# Nanobody mutants against an RNA polymerase sigma-70 region 2 domain-containing protein from Sphingomonadaceae

Target sequence: MPAQSAQSALPPLPHLPQRLEVTARRFAAMPREDAESAIDLQVAVAIREWRVSDATFWQRVKFRSRMIRTATSHRSSTARKE

Starting nanobody, numbered sequentially along the chain: QVQLQESGGGLVQAGGSLRLSCTYSGQNFSTYMSGWFRQAPGKERETVATIFVIGGVIQYADAVKGRFTISRDNAKDTVYLEMNSLKPEDTAVYYCASRPIGNPPNEAQNWGQGTQVTVSS

Structure prediction before any mutation:
């Protein structure tokens, strides 16, 4: 059977939560300053181009990556308490 | 019927100031991105200032940085552009625009009617 193309439609809603989570986890694995500088550049480009969906995506990636970092740090701290 | 309504334009001498207002009709001012654009005769419309509510991000065109300030008053469904140190090059019709929550990628923007700003030498 031939490999299925990944070119199914890219509707914003059905794929956005999965894409957001994968992307945020990649950025959370980088040094925070490098990650947020790269994300902020993407936000700035999207705003300049008046692309509200892209700007929203990148800001939510930024905020989600911060949540992932905090949860990872909290989990490590909680494990040490025992 | 009523959409976005700009006001505050007029004739001012160079070095002067004006404050533009853009009021969204009704109380459904649920937009993620608002901005001011301008178009001078014979030129293409250009972005002047944009405010994006997620994270509070503001952008200005290089030509207006330090002179213009964009702000929002969500209680009044109004976006402002305070223009200081005006130059003849700022002469244009100024338009406000917004994008509401949940826009598809290719949807039309909401535009106002425009307000003329003329800066005399």
């Amino acid at each position: 059977m031939p490999a299925q193309s990944a070119q199914s439609a890219l509707p914003p809603l059905p794929h956005l939560p999965q894409r957001l989570e994968v992307t945020a986890r990649r950025f959370a694995a980088m040094p925070r300053e490098d990650a947020e500088s790269a994300i902020d550049l993407q936000v700035a480009v999207a705003i300049r181009e008046w692309r509200v969906s892209d700007a929203t995506f990148w800001q939510r990636v930024k905020f989600r990556s911060r949540m992932i970092r905090t949860a990872t740090s909290h989990r490590s701290s909680t494990a040490r308490k025992e | 019927q009523v959409q976005l309504q700009e006001s505050g334009g007029g004739l001012v001498q160079a070095g002067g100031s004006l404050r533009l207002s853009c009021t969204y009709s009704g109380q459904n001012f649920s937009t993620y991105m608002s901005g001011w654009f301008r178009q001078a005769p014979g030129k293409e419309r250009e972005t002047v200032a944009t405010i994006f509510v997620i994270g509070g991000v503001i952008q200005y065109a290089d030509a207006v940085k330090g002179r213009f300030t964009i702000s929002r008053d969500n209680a009044k469904d109004t976006v402002y552009l305070e223009m200081n140190s005006l130059k003849p090059e700022d002469t244009a019709v100024y338009y406000c625009a917004s994008r509401p929550i949940g826009n598809p990628p290719n949807e039309a923007q909401n535009w106002g009617q425009g307000t003329q700003v003329t800066v005399s030498s």

All structures and binding effects described here were predicted by computation, not measured in a laboratory.

## Glu107Arg

Introducing Glu107Arg into the binder left its predicted affinity about the same. In CDR3, Glu107 had only grazed target Val52, and arginine found no lasting contact. Charge seemed to matter little here, and the starting design was kept.

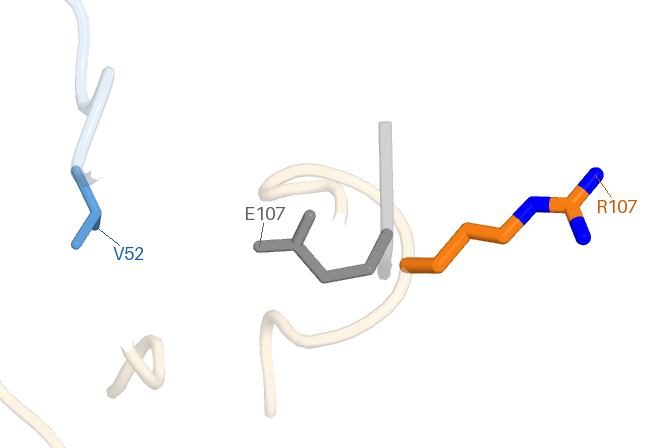
Glu107Arg near target Val52, with the old side chain gray, the new one orange and target residues blue. Throughout, dashed lines are the polar contacts of just the one model drawn; the text counts only contacts that most of the models share.

## Ile101Met

When Ile101Met was applied, predicted binding went up. This CDR3 isoleucine had made no consistent contact, whereas methionine lay against target Val52, Ser53 and Thr56. Its longer, unbranched side chain probably reached a helical surface that isoleucine could not. This mutant became the best design so far.

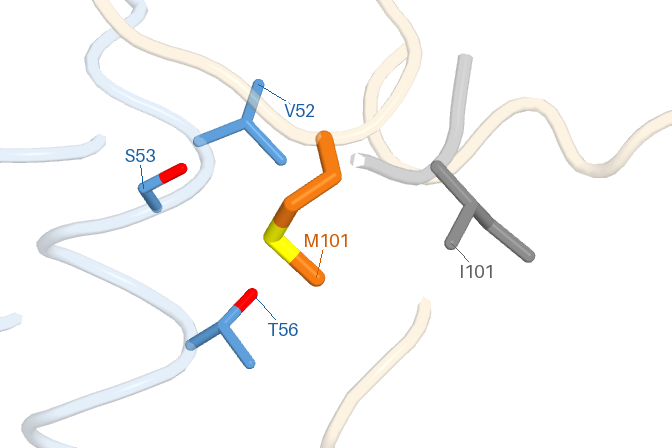
Ile101Met with target Val52, Ser53 and Thr56.

## Ala97Phe

As far as modelled binding went, Ala97Phe was strongly detrimental. Ala97, at the base of CDR3, had rested against target Trp50. The mutant gave no reliable complex, plausibly because a phenyl ring needed space that the tryptophan occupied. Alanine stayed.

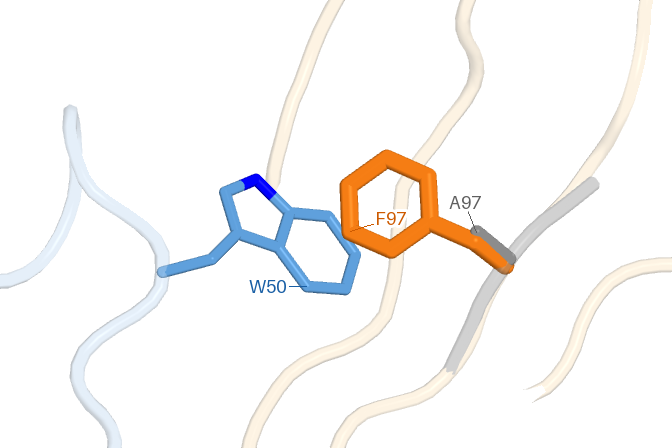
Ala97Phe beside target Trp50.

## Met33Leu + Ser34Leu + Phe52Leu + Asn103Ser

With these four changes, predicted binding was greatly diminished. In CDR1, Met33 had touched target Ile47, Trp50 and Val52, while Ser34 skimmed Trp50. Phe52 in CDR2 had covered target Ile47, Ala55 and Thr56, and Asn103 in CDR3 had supplied hydrogen bonds. No dependable binding arrangement emerged, and the loss could not be assigned to any one change. The set was dropped.

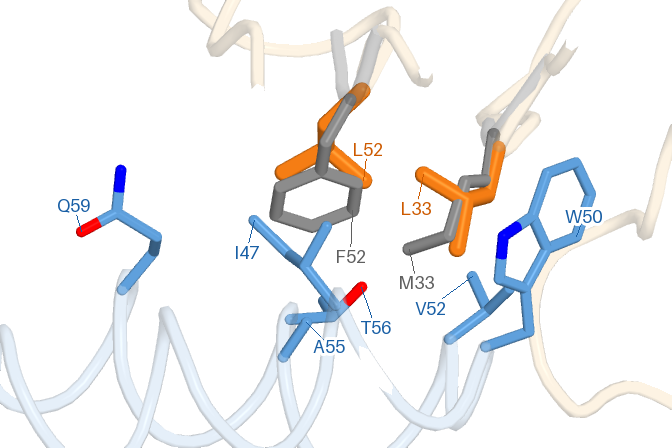
Phe52Leu and Met33Leu with target Ile47, Trp50, Val52, Ala55, Thr56 and Gln59.

## Gly102Tyr

For the binder carrying Gly102Tyr, predicted association was heavily disfavored relative to the best design so far. The backbone of Gly102 in CDR3 had hydrogen-bonded to target Val52 and Ser53. Such a close approach probably left no room for a large side chain, and the mutant could not be placed with confidence. Glycine was retained.

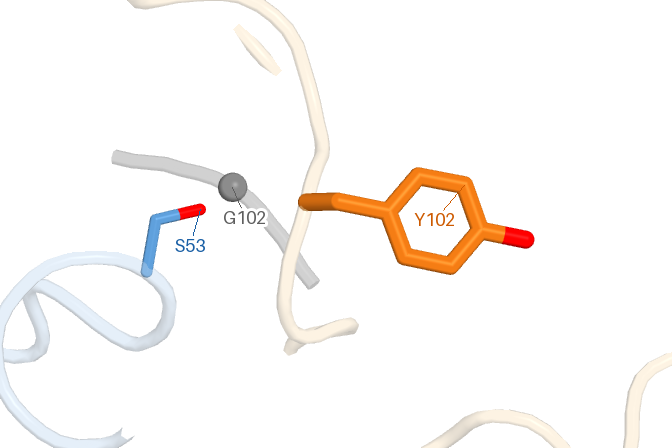
Gly102Tyr beside target Ser53.

## Asn103Ser

Examined alone, Asn103Ser diminished predicted binding. Asn103 had leaned on target Arg51 and hydrogen-bonded to the backbone of Val52, Ser53 and Asp54, as well as to the Asp54 side chain. The shorter serine held none of these contacts. Binder Gly102 also lost hydrogen bonds, and Ala97 lost its contact with target Trp50, suggesting that the asparagine amide anchored the surrounding loop. The change was rejected.

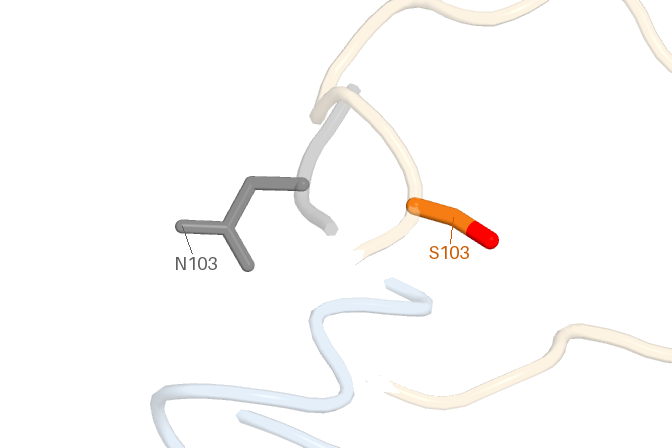
Asn103Ser, with no target residue close enough to be drawn.

## Phe52Leu

Introducing Phe52Leu alone raised the binder's predicted affinity. Leucine kept the contacts with target Ile47 and Ala55 and exchanged Thr56 for Gln59. Nearby, binder Ile54 gained target Arg60 and Phe63 but lost its backbone hydrogen bond to target Gln59. Binder Tyr32 and Thr50 also loosened from target Val52 and Ile47, respectively. The smaller hydrophobic side chain may have let CDR2 settle better along the helix. Leu52 joined Met101 in the best design so far.

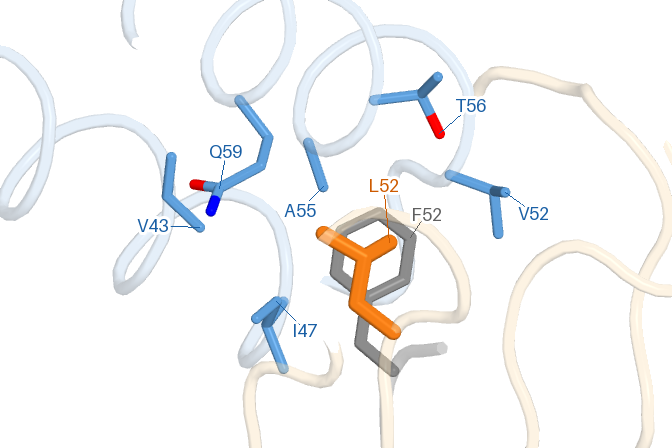
Phe52Leu with target Val43, Ile47, Val52, Ala55, Thr56 and Gln59.

## Ala108Pro

When Ala108Pro was applied, predicted binding went down. This CDR3 alanine had no persistent contact, whereas proline met target Trp50, and binder Val57 gained target Gln59. These added contacts did not explain the decline, and the mutant was set aside.

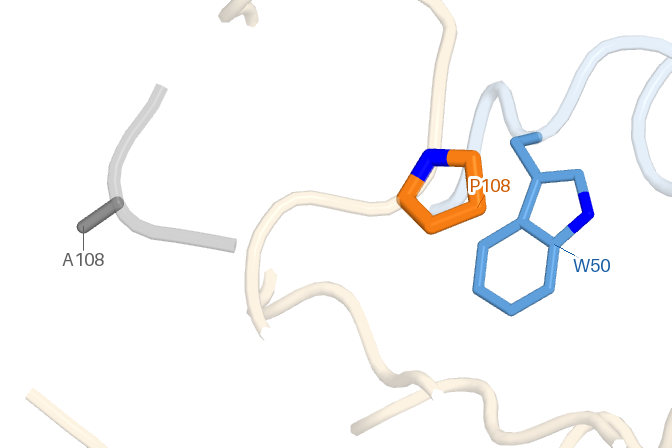
Ala108Pro beside target Trp50.

## Ser34Pro + Gly55Asn + Pro100Tyr + Pro104Gly

For modelled binding, this combination was severely detrimental. All four original residues had touched the target only lightly: Ser34 at Trp50, Gly55 in CDR2 at Gln59 and Phe63, and the CDR3 residues Pro100 and Pro104 at Val52 and Arg51. No credible complex was obtained. Each change added or removed a proline or glycine, so altered backbone shape was a possible cause, though none was isolated. All four were discarded.

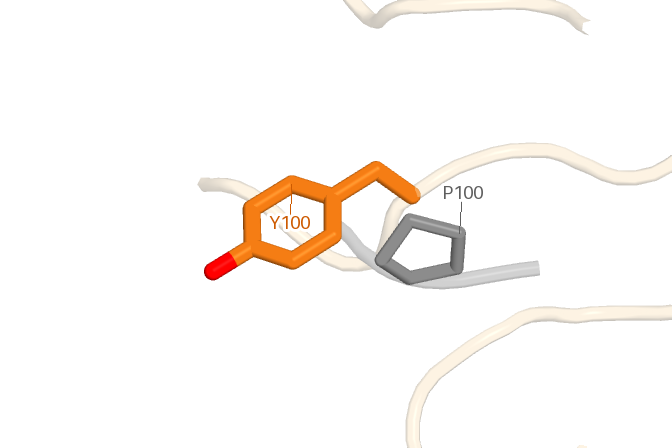
Pro100Tyr, with no target residue near enough to show.

## Pro104Glu

In the Pro104Glu mutant, predicted binding was diminished. Proline had brushed target Arg51, but glutamate formed no stable contact despite its complementary charge. Elsewhere, binder Val57 and Gln59 gained target Gln59 and Ala44, respectively, and binder Arg99 hydrogen-bonded to the backbone of target Trp50. The contacts offered no clear reason for the loss, and proline stayed.

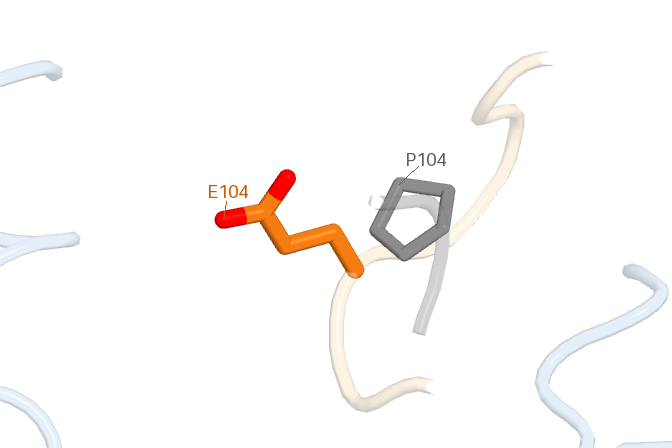
Pro104Glu, with no target residue within drawing distance.

## Asn106Arg

For the binder carrying Asn106Arg, predicted association was strongly disfavored. Asn106 in CDR3 had no regular partner on the target, and the mutant yielded no trustworthy complex, so contacts could not account for the result. The best design so far was unchanged.

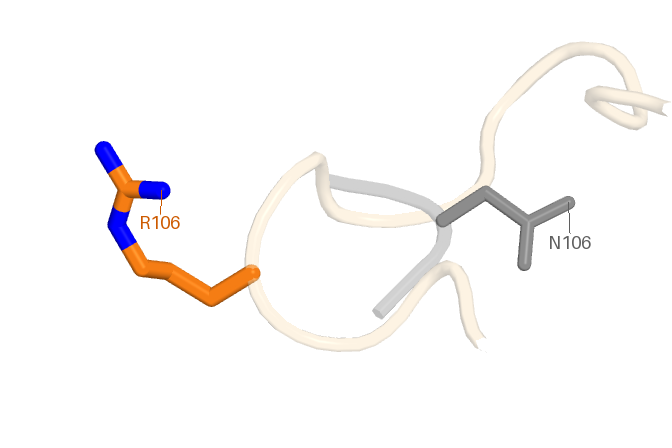
Asn106Arg, with no target residue close enough to appear.

## Gly102Tyr with Leu52 present

Gly102Tyr was examined again, now alongside Leu52, and predicted binding was again sharply diminished. Glycine had still been hydrogen-bonding through its backbone to target Val52 and Ser53, and the tyrosine mutant had no well-defined placement. The CDR2 change had apparently not relieved the tight fit, so glycine remained.

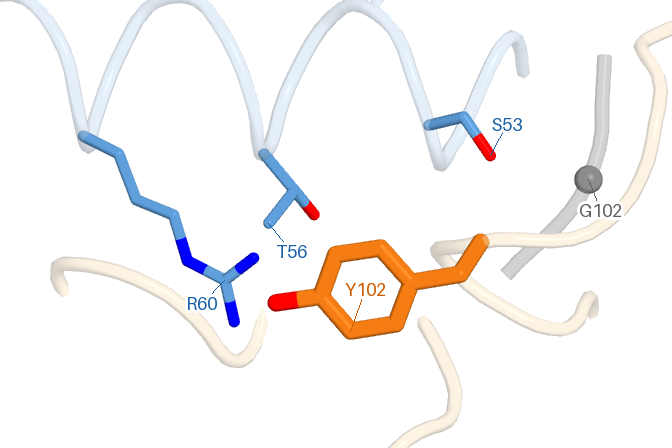
Gly102Tyr with target Ser53, Thr56 and Arg60.

## Tyr32Val

Introducing Tyr32Val greatly lowered predicted affinity, and no reliable complex formed. Tyr32 in CDR1 had made only glancing contact with target Val52, Thr56 and Arg60, which seemed too little to explain the loss. Its ring may have supported the neighboring binder loops in a way that valine could not. Tyrosine was kept.

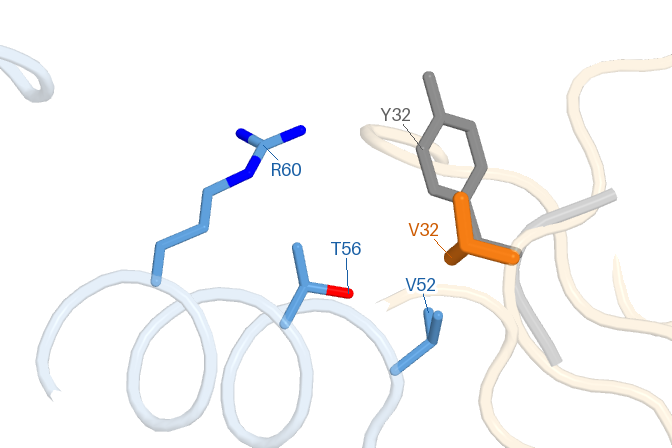
Tyr32Val near target Val52, Thr56 and Arg60.

## Gly35Tyr

When Gly35Tyr was applied, predicted binding fell steeply. Gly35, at the end of CDR1, had just reached target Trp50, and the mutant lacked a convincing bound arrangement. As at binder position 97, an aromatic ring probably filled space needed by the tryptophan. The change was not adopted.

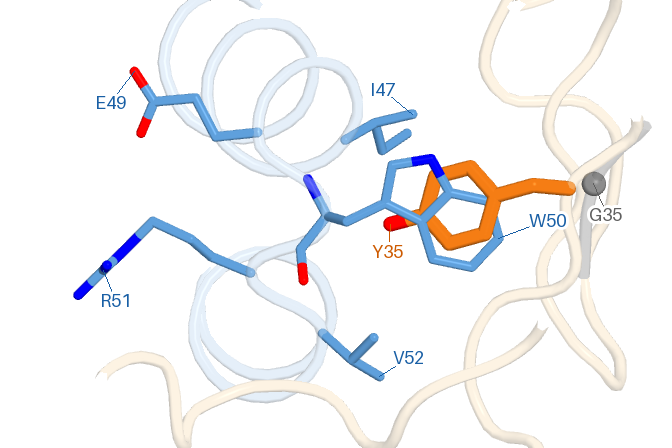
Gly35Tyr with target Ile47, Glu49, Trp50, Arg51 and Val52.

## Ile54Met

As far as predicted binding went, Ile54Met was highly detrimental. Ile54 in CDR2 had nestled against target Thr56, Gln59, Arg60 and Phe63, whereas methionine gave no dependable complex. Both are hydrophobic, so this stretch of helix appeared to prefer the compact, branched shape. Isoleucine stayed.

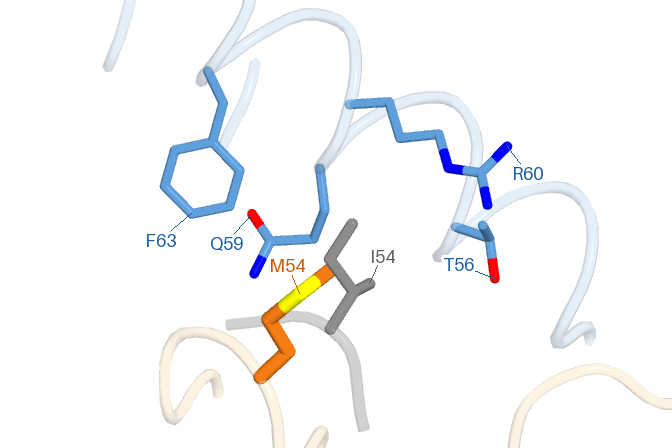
Ile54Met with target Thr56, Gln59, Arg60 and Phe63.

## Pro100Ser + Pro104Thr + Asn106Arg + Ala108Pro

With these four CDR3 changes, predicted binding was enhanced. Ser100 grazed target Val52 as proline had, and Thr104 gave up the light touch on target Arg51. Where asparagine had made no lasting contact, Arg106 formed a salt bridge with target Glu49 and lay against Arg51, despite their like charges. Pro108 added contact with target Trp50. Binder Val57 and Met101 picked up target Gln59 and Val52, respectively, while Ile54 lost target Phe63 and Asn103 lost its hydrogen bond to the Val52 backbone.

Asn106Arg and Ala108Pro had each lowered predicted binding alone. Replacing the two original prolines may have let the loop accommodate them, but no single change could be credited. All four were carried forward.

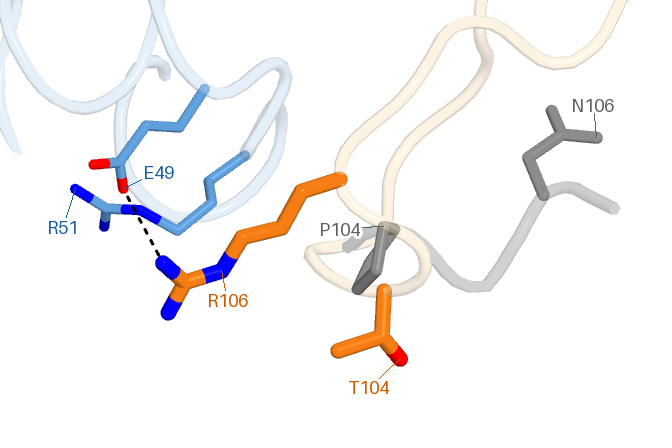
Asn106Arg and Pro104Thr with target Glu49 and Arg51.

## The resulting design and the target's preferences

The best design overall carried Phe52Leu + Pro100Ser + Ile101Met + Pro104Thr + Asn106Arg + Ala108Pro. It had a confidently modelled interface and was predicted to bind far better than the starting nanobody.

Final sequence: QVQLQESGGGLVQAGGSLRLSCTYSGQNFSTYMSGWFRQAPGKERETVATILVIGGVIQYADAVKGRFTISRDNAKDTVYLEMNSLKPEDTAVYYCASRSMGNTPREPQNWGQGTQVTVSS

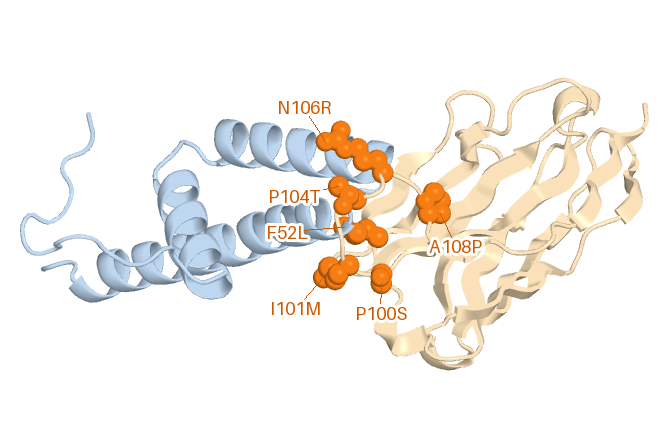
The whole final complex, with the target pale blue, the binder pale orange and side chains differing from the start as orange spheres.

The predictions favored a largely hydrophobic cradle for target Trp50, formed by binder Met33, framework Phe37 and Thr50, Arg99 and Pro108. Along the target helices, they favored aliphatic side chains of particular shapes: Leu52 against Ile47 and Ala55, branched Ile54 against Thr56 and Gln59, and flexible Met101 against Val52, Ser53 and Thr56. Binder Val57 and Gln59 completed the cover over target Ile47.

For polar contacts, the models favored binder Gly102 and the amide of Asn103, which together hydrogen-bonded to the target from Val52 to Asp54. Arg106, paired with target Glu49, and Pro108 were favored only within the four-change CDR3 combination.

The predictions argued against aromatic bulk at binder positions 35, 97 and 102, shortening Asn103 to serine, replacing Tyr32 with valine or Ile54 with methionine, and placing glutamate at 104.